Side-chain swaps in a minibinder for glycine cleavage system H protein

The starting design is an 89-residue minibinder that lays its second and fourth helices against the target, glycine cleavage system H protein from Agaricomycetes. All structures and outcomes here are predictions from a model, untested by experiment.

Target sequence: MFSVLRQVSRTGSFRPRYTEAHEAISFDDSSKLGTVYITDYAQSSLGDVVFVELAKVGEKVEKGDNIGAVESVKAASDIYAPVSGVVKEINEALNSQPGLLNKSPEDKGWLCKIEVSDPSEVESLMTEEQYVEHCKCPGA

Starting design: SFDFKKLLEMSDKEFVKFFKDNVPKFVATLRQMSNEEMLETAKILKRVYDKHKDGAEESYMKLFVRVGYLVFKRRDPKLGKKFLEVFNQ

In silico complex, binder last:
């Protein structure tokens, strides 16, 4: 009789990985879905967001492809795919509430979910510690 | 639908308030157009720009052009070039 480890956990959070362009991906290894968002650092640099261009559901993307854009009164930023895959979901709330990127960038302001075709691409991205070091550069 | 010519009839203050509150609708309306309709609309957007550029807050005038250009360029790089030709050569 055996029952072990189904309580692994809900607290076993998906450790996010980061790009130098301030995109982040939180990857769920069981579903192969990566949730893409911008970091709190990125949203604060942009200021008040007034428009978000989202990818299309079903779109096949390669790592580094332009998949969207964020426009604020002050600035604009393109969004690049952190990994290759197929876009499975988009956050349509951003169509009417672009300010979610400012209020909740790393949670309610998620951009899209990508079904990751090559999980090793996730491993090649910056860890949180590396990203924190990346953000310490003056003027960045 | 969103009527771009209406922006010509607004005061500078009305234009800024209306545009900043309606950027997503502005974009959505452009995206529903054919390429030919977009090119005709670019001329209207230029007239809106010229009407308001000297009185409206500069940051919003820049946003107006930037968002318009983004929509045209993302549809087709050739449309992006034509947009710039209309606006800034």
């Amino acid at each position: 009789m055996f029952s072990v480890l189904r309580q692994v956990s809900r607290t076993g959070s998906f450790r996010p990985r980061y790009t130098e362009a301030h995109e982040a991906i939180s990857f769920d290894d069981s579903s192969k879905l990566g949730t893409v968002y911008i970091t709190d650092y990125a949203q604060s640099s942009l200021g008040d967001v007034v428009f978000v261009e989202l990818a299309k559901v079903g779109e096949k993307v390669e790592k580094g492809d332009n998949i969207g854009a964020v426009e604020s009164v002050k600035a604009a930023s393109d969004i690049y795919a952190p990994v290759s895959g197929v876009v499975k979901e988009i956050n349509e709330a951003l169509n009417s509430q672009p300010g979610l990127l400012n209020k909740s960038p790393e949670d309610k302001g998620w951009l899209c979910k990508i079904e990751v075709s090559d999980p090793s691409e996730v491993e090649s991205l910056m860890t949180e510690e590396q990203y924190v070091e990346h953000c310490k550069c003056p003027g960045a | 639908s969103f009527d771009f010519k209406k922006l010509l009839e607004m005061s500078d203050k009305e234009f800024v308030k209306f545009f900043k509150d309606n950027v997503p609708k502005f974009v959505a309306t452009l995206r529903q157009m054919s390429n030919e309709e977009m090119l005709e609309t670019a001329k209207i957007l230029k007239r809106v720009y010229d009407k308001h550029k000297d009185g409206a807050e500069e940051s919003y005038m820049k946003l107006f052009v930037r968002v318009g250009y983004l929509v045209f360029k993302r549809r087709d790089p050739k449309l992006g070039k034509k947009f710039l030709e209309v606006f800034n050569q």

From binder helix 2, Val23 rests on the target's Val50 and Phe51, Val27 meets Phe51, and Arg31 forms a salt bridge with Glu53. From helix 4, Tyr60 covers target Val73, Leu63 spans Val50 and Val73, Val67 meets Glu71, and Leu70 lies against Phe51 and Ala69. The binder's Arg66 pairs with target Glu71, and its Arg74 with target Glu53 and Asp78. Each round compares one swap with the best design so far.

What does K20V, on helix 2, do in the first round?

Prediction: The variant is predicted to bind more tightly, and the swap is kept. Lys20 has no lasting target contact, whereas valine settles against target Val73, plausibly extending the hydrophobic interface. The binder also shifts: its Val67 and Val71 reach target Phe51 as Val23 leaves that ring, and its Arg31 parts from target Glu53.

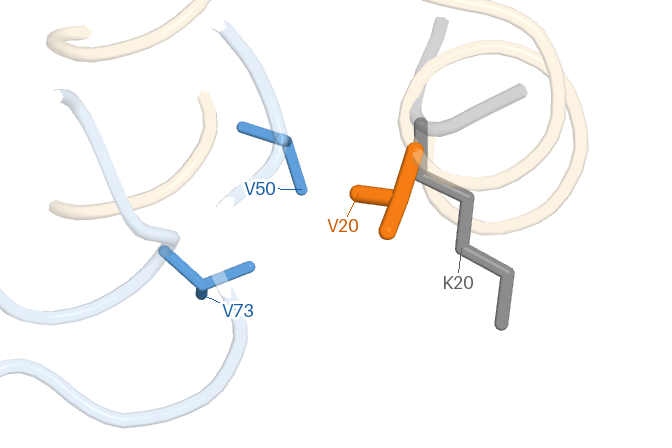
K20V beside target Val50 and Val73, with the old side chain gray, the new one orange and target residues blue. Here and below, any dashes link polar atoms that lie close in one sampled model; only those that persist from model to model count as bonds in the text.

What if Y60L replaces an aromatic ring on helix 4 with leucine?

Prediction: Modelled binding is about the same, so Tyr60 stays. Either residue leans on target Val73, although binder Leu63 loses touch with that valine in the variant. The ring itself appears dispensable.

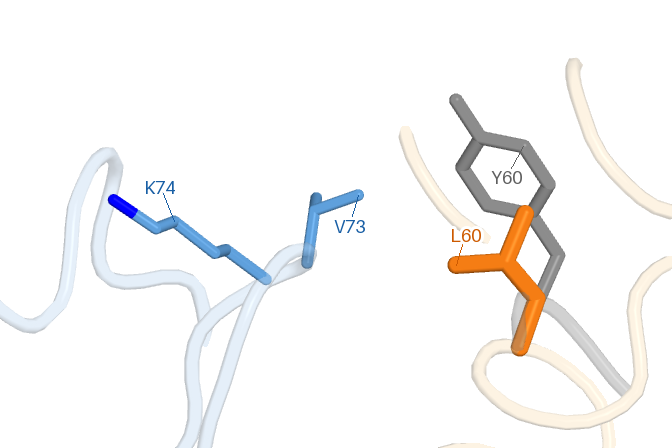
Y60L with target Val73 and Lys74.

How does R74H, farther along helix 4, fare?

Prediction: The modelled interaction gets stronger, and His74 is carried forward. In the current pose, Arg74 hydrogen-bonds to the backbone of target Leu54 and Ala55. Histidine gives this up but retains the packing and backbone hydrogen bond with target Lys56. Meanwhile, binder Lys73 gains a salt bridge to target Glu53, which may outweigh the loss.

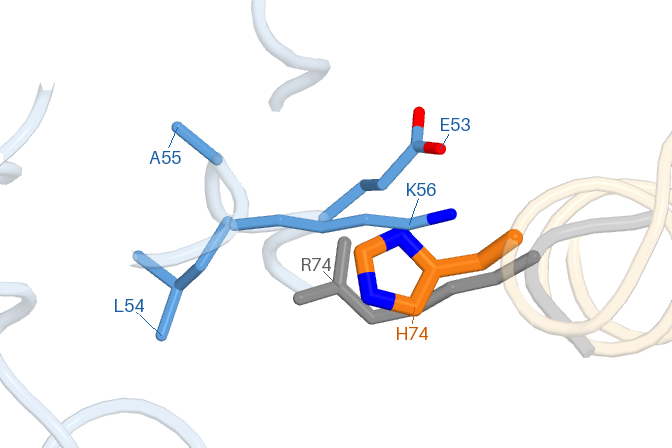
R74H with target Glu53, Leu54, Ala55 and Lys56.

And if H74L puts leucine at the same position?

Prediction: This is a large predicted loss, so His74 remains. Leucine drops the contacts with target Lys56 and lies against Glu53, while binder Arg31 loses a hydrogen bond to target Asn95 and binder Val67 leaves target Phe51. These charged surroundings seem to suit polar histidine or arginine better than a plain hydrocarbon.

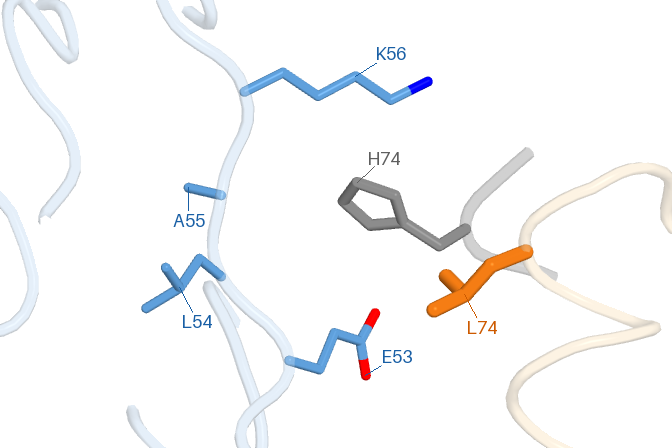
H74L with target residues Glu53 through Lys56.

Does removing a hydroxyl from helix 4 with S59A matter?

Prediction: Expected binding hardly changes, and Ser59 is retained. Serine and alanine both only graze target Val73, which suggests that the hydroxyl contributes little to the interface.

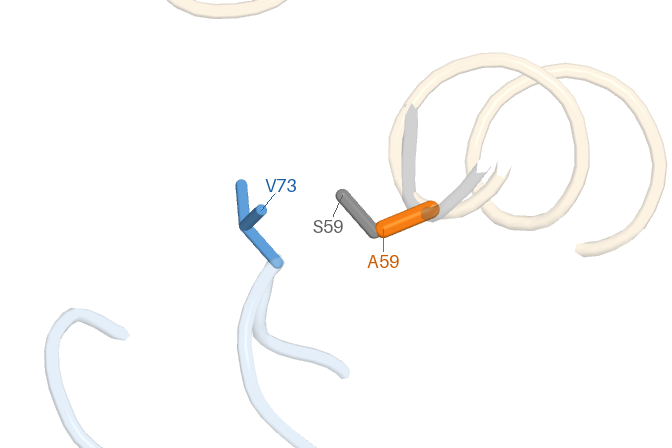
S59A near target Val73.

What comes of F26Q, which trades a ring on helix 2 for a polar amide?

Prediction: The swap is predicted to boost binding and joins the best design so far. Neither residue makes steady contact with the target, though binder Leu63 now also meets target Ser72. An indirect adjustment of the helices is possible, but the contacts do not establish a cause.

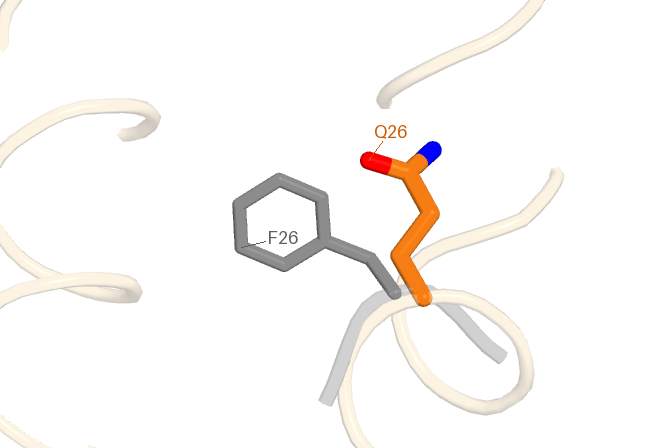
F26Q, with no target residue close enough to draw.

What happens when D12N removes a negative charge from helix 2?

Prediction: The modelled interaction holds about level, and Asp12 stays. Neither aspartate nor asparagine engages the target here. Binder Val20 slips off target Val73, at no evident overall cost.

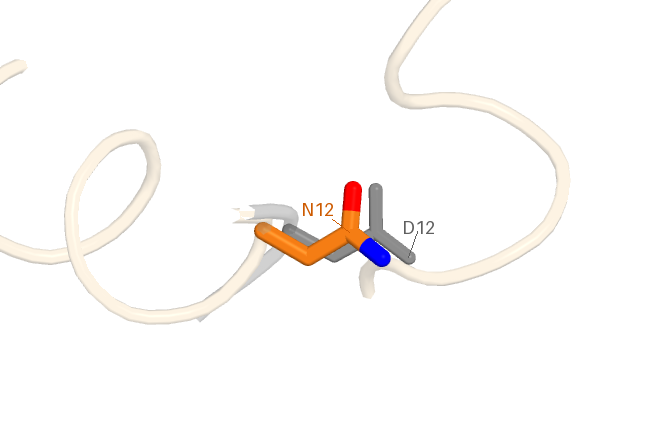
D12N, with no target residue near enough to show.

How does the design respond to V23E on helix 2?

Prediction: It is predicted to bind far more weakly, and the swap is dropped. In the best design so far, Val23 nestles against target Val50 and Phe51. With glutamate, the binder cannot be placed reliably on the target. A likely reason is the cost of stripping water from a charged group to bury it against nonpolar side chains.

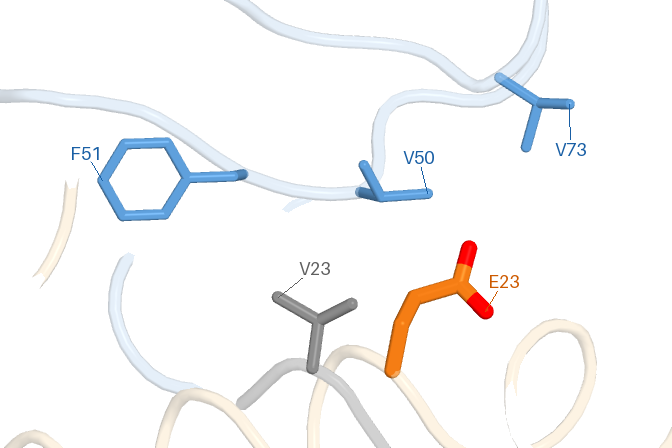
V23E with target Val50, Phe51 and Val73.

What about V71F, which brings an aromatic ring to helix 4?

Prediction: This is expected to hurt badly, so Val71 remains. Valine sits against target Phe51, whereas phenylalanine merely brushes it. Polar links from binder Arg31, Arg66 and Lys73 to target Asn95, Asp78 and Glu53, respectively, also disappear. The ring probably fits poorly enough to disturb the wider interface.

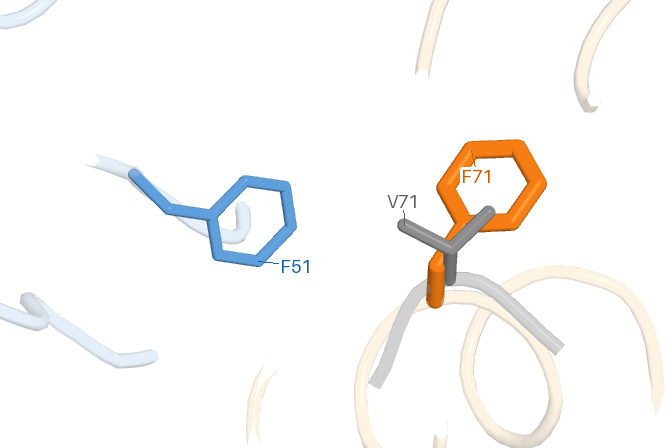
V71F next to target Phe51.

Does V16M, on helix 2, make a difference?

Prediction: There is a predicted gain, and Met16 is carried forward. Neither side chain has a persistent target contact, so the interface offers no explanation. Methionine generally suits helices better than beta-branched valine, which might steady the binder's own fold.

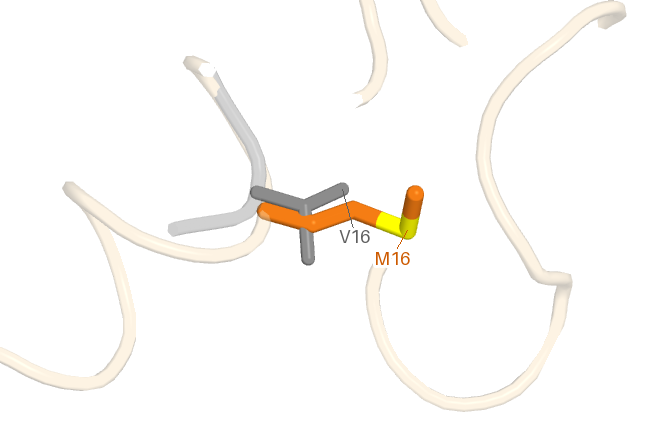
V16M, with no target residue within drawing range.

What does an extra carbon on helix 4 do in V67I?

Prediction: Computed binding is essentially unchanged, and Val67 stays. Both residues rest on target Phe51. The position seems to have room for a slightly larger hydrophobic group without profiting from it.

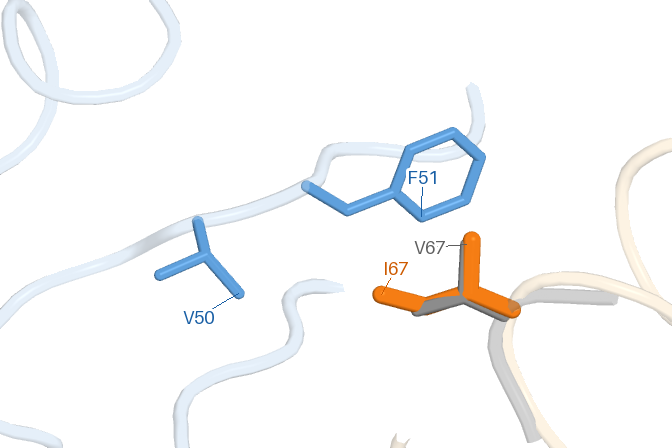
V67I with target Val50 and Phe51.

How does a round with R66L, also on helix 4, turn out?

Prediction: The swap is predicted to diminish binding sharply and is set aside. Arg66 lies along target Glu71 and forms salt bridges with it and with target Asp78. The leucine variant yields no trustworthy bound arrangement. Leucine cannot pair with these acids, so arginine's charge and reach probably help anchor the binder.

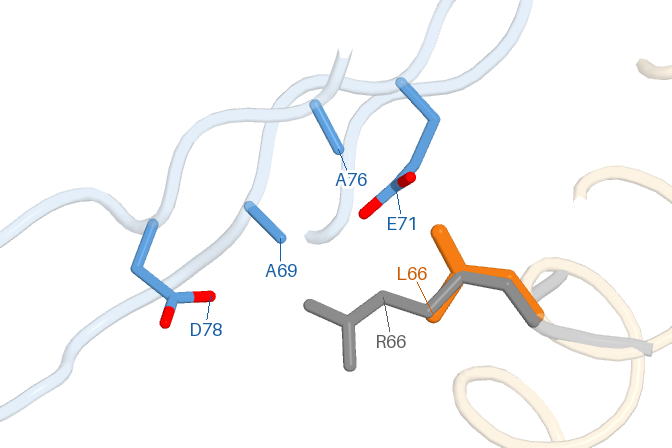
R66L laid onto the earlier design's pose, with target Ala69, Glu71, Ala76 and Asp78.

What follows when L70V shortens a side chain on helix 4?

Prediction: The modelled interaction gets much weaker, and Leu70 is retained. Leucine spans target Phe51 and Glu71, while valine meets Phe51, Glu53 and Ala69. Target Glu53 also changes partners, leaving binder Lys73 for Arg31 and His74. The new contacts do not compensate, perhaps because leucine's length and shape fill this space better.

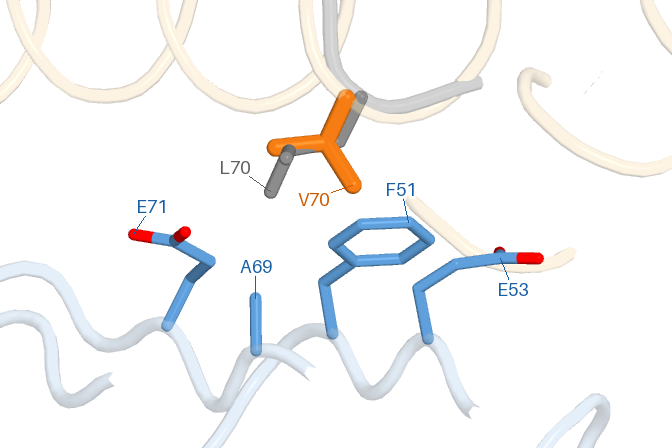
L70V with target Phe51, Glu53, Ala69 and Glu71.

What if L63R adds a positive charge to helix 4?

Prediction: The variant is predicted to bind more weakly, so Leu63 stays. Leucine covers target Val50, Ser72 and Val73. Arginine gains a salt bridge with target Glu71 and hydrogen bonds to the backbone of Ser72 and Val73, but gives up Val50, and binder Val20 comes away from Val73. Hydrophobic coverage appears to be worth more here than added polar bonds.

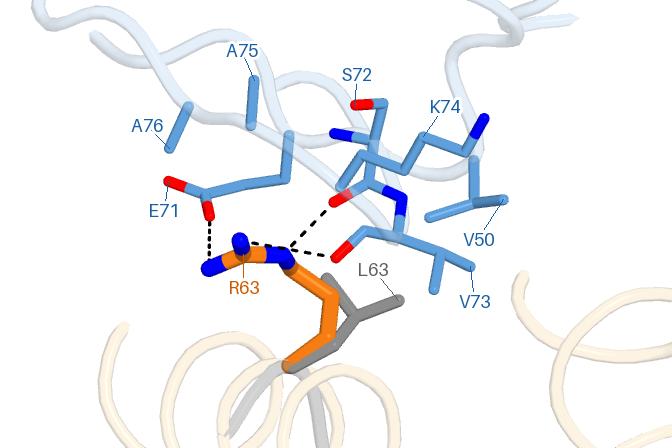
L63R with target Val50 and residues Glu71 through Ala76.

What is the effect of a negative charge introduced by S59D?

Prediction: Neither a clear gain nor a clear loss is predicted, and Ser59 remains. Like serine and alanine, aspartate only skims target Val73. This helix 4 position seems to lie at a tolerant edge of the interface.

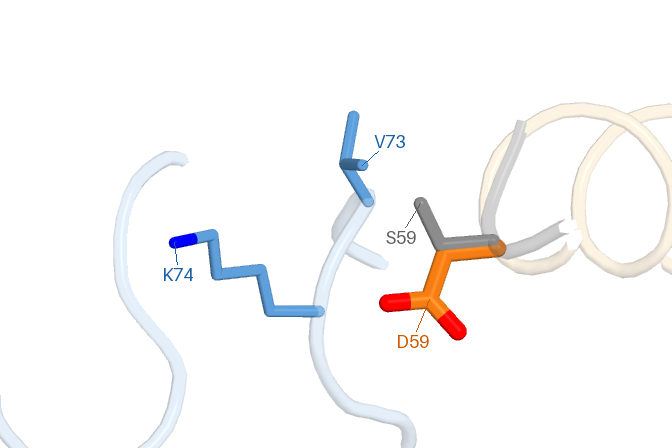
S59D near target Val73 and Lys74.

How does V23F, an aromatic swap on helix 2, perform?

Prediction: It brings a large predicted loss, and Val23 is kept. Valine touches both target Val50 and Phe51, but phenylalanine holds only Val50. Although binder Val67 gains contact with target Glu71, binder Val20 and Pro24 separate from target Val73 and Pro98. Together with V23E, this suggests that the position needs a side chain both small and nonpolar.

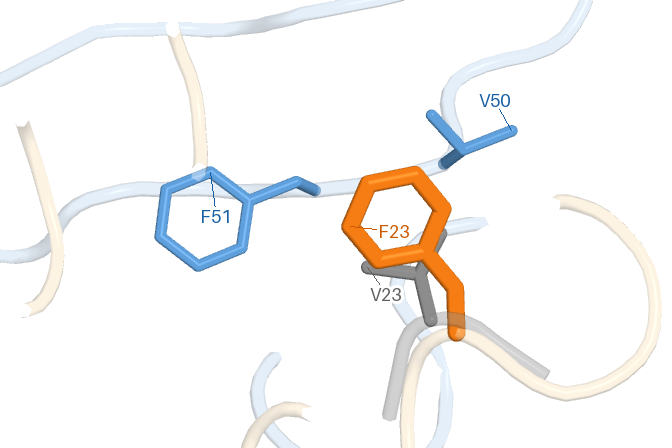
V23F with target Val50 and Phe51.

Which design comes out best overall?

It carries V16M, K20V, F26Q and R74H. It is predicted to bind far more tightly than the start, and its interface is modelled with confidence.

Final design: SFDFKKLLEMSDKEFMKFFVDNVPKQVATLRQMSNEEMLETAKILKRVYDKHKDGAEESYMKLFVRVGYLVFKHRDPKLGKKFLEVFNQ

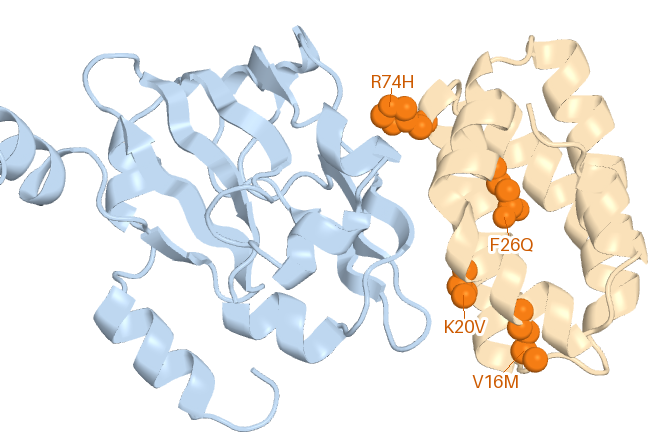
The whole final complex, with the target pale blue, the binder pale orange and the side chains that differ from the start as orange spheres.

What does this target want from a binder?

The predictions favor a closely fitted hydrophobic face over the target's Val50, Phe51 and Val73. On the binder, that means compact valines at positions 20, 23 and 71 and leucines at 63 and 70. Position 67 accepts valine or isoleucine, and 60 accepts tyrosine or leucine.

Around that face, they favor polar partners: binder Arg66 for target Glu71 and Asp78, and binder His74 beside target Lys56. Binder Lys73 and Arg31 also reach target Glu53 and Asn95, though neither is varied here. Away from direct contact, binder Met16 and Gln26 are preferred for uncertain reasons, while the swaps at 12 and 59 matter little.

The changes to avoid in the binder, according to the predictions, are charge at 23 or 63, a bulky ring at 23 or 71, shortening Leu70 to valine, and leucine in place of the polar residues at 66 or 74.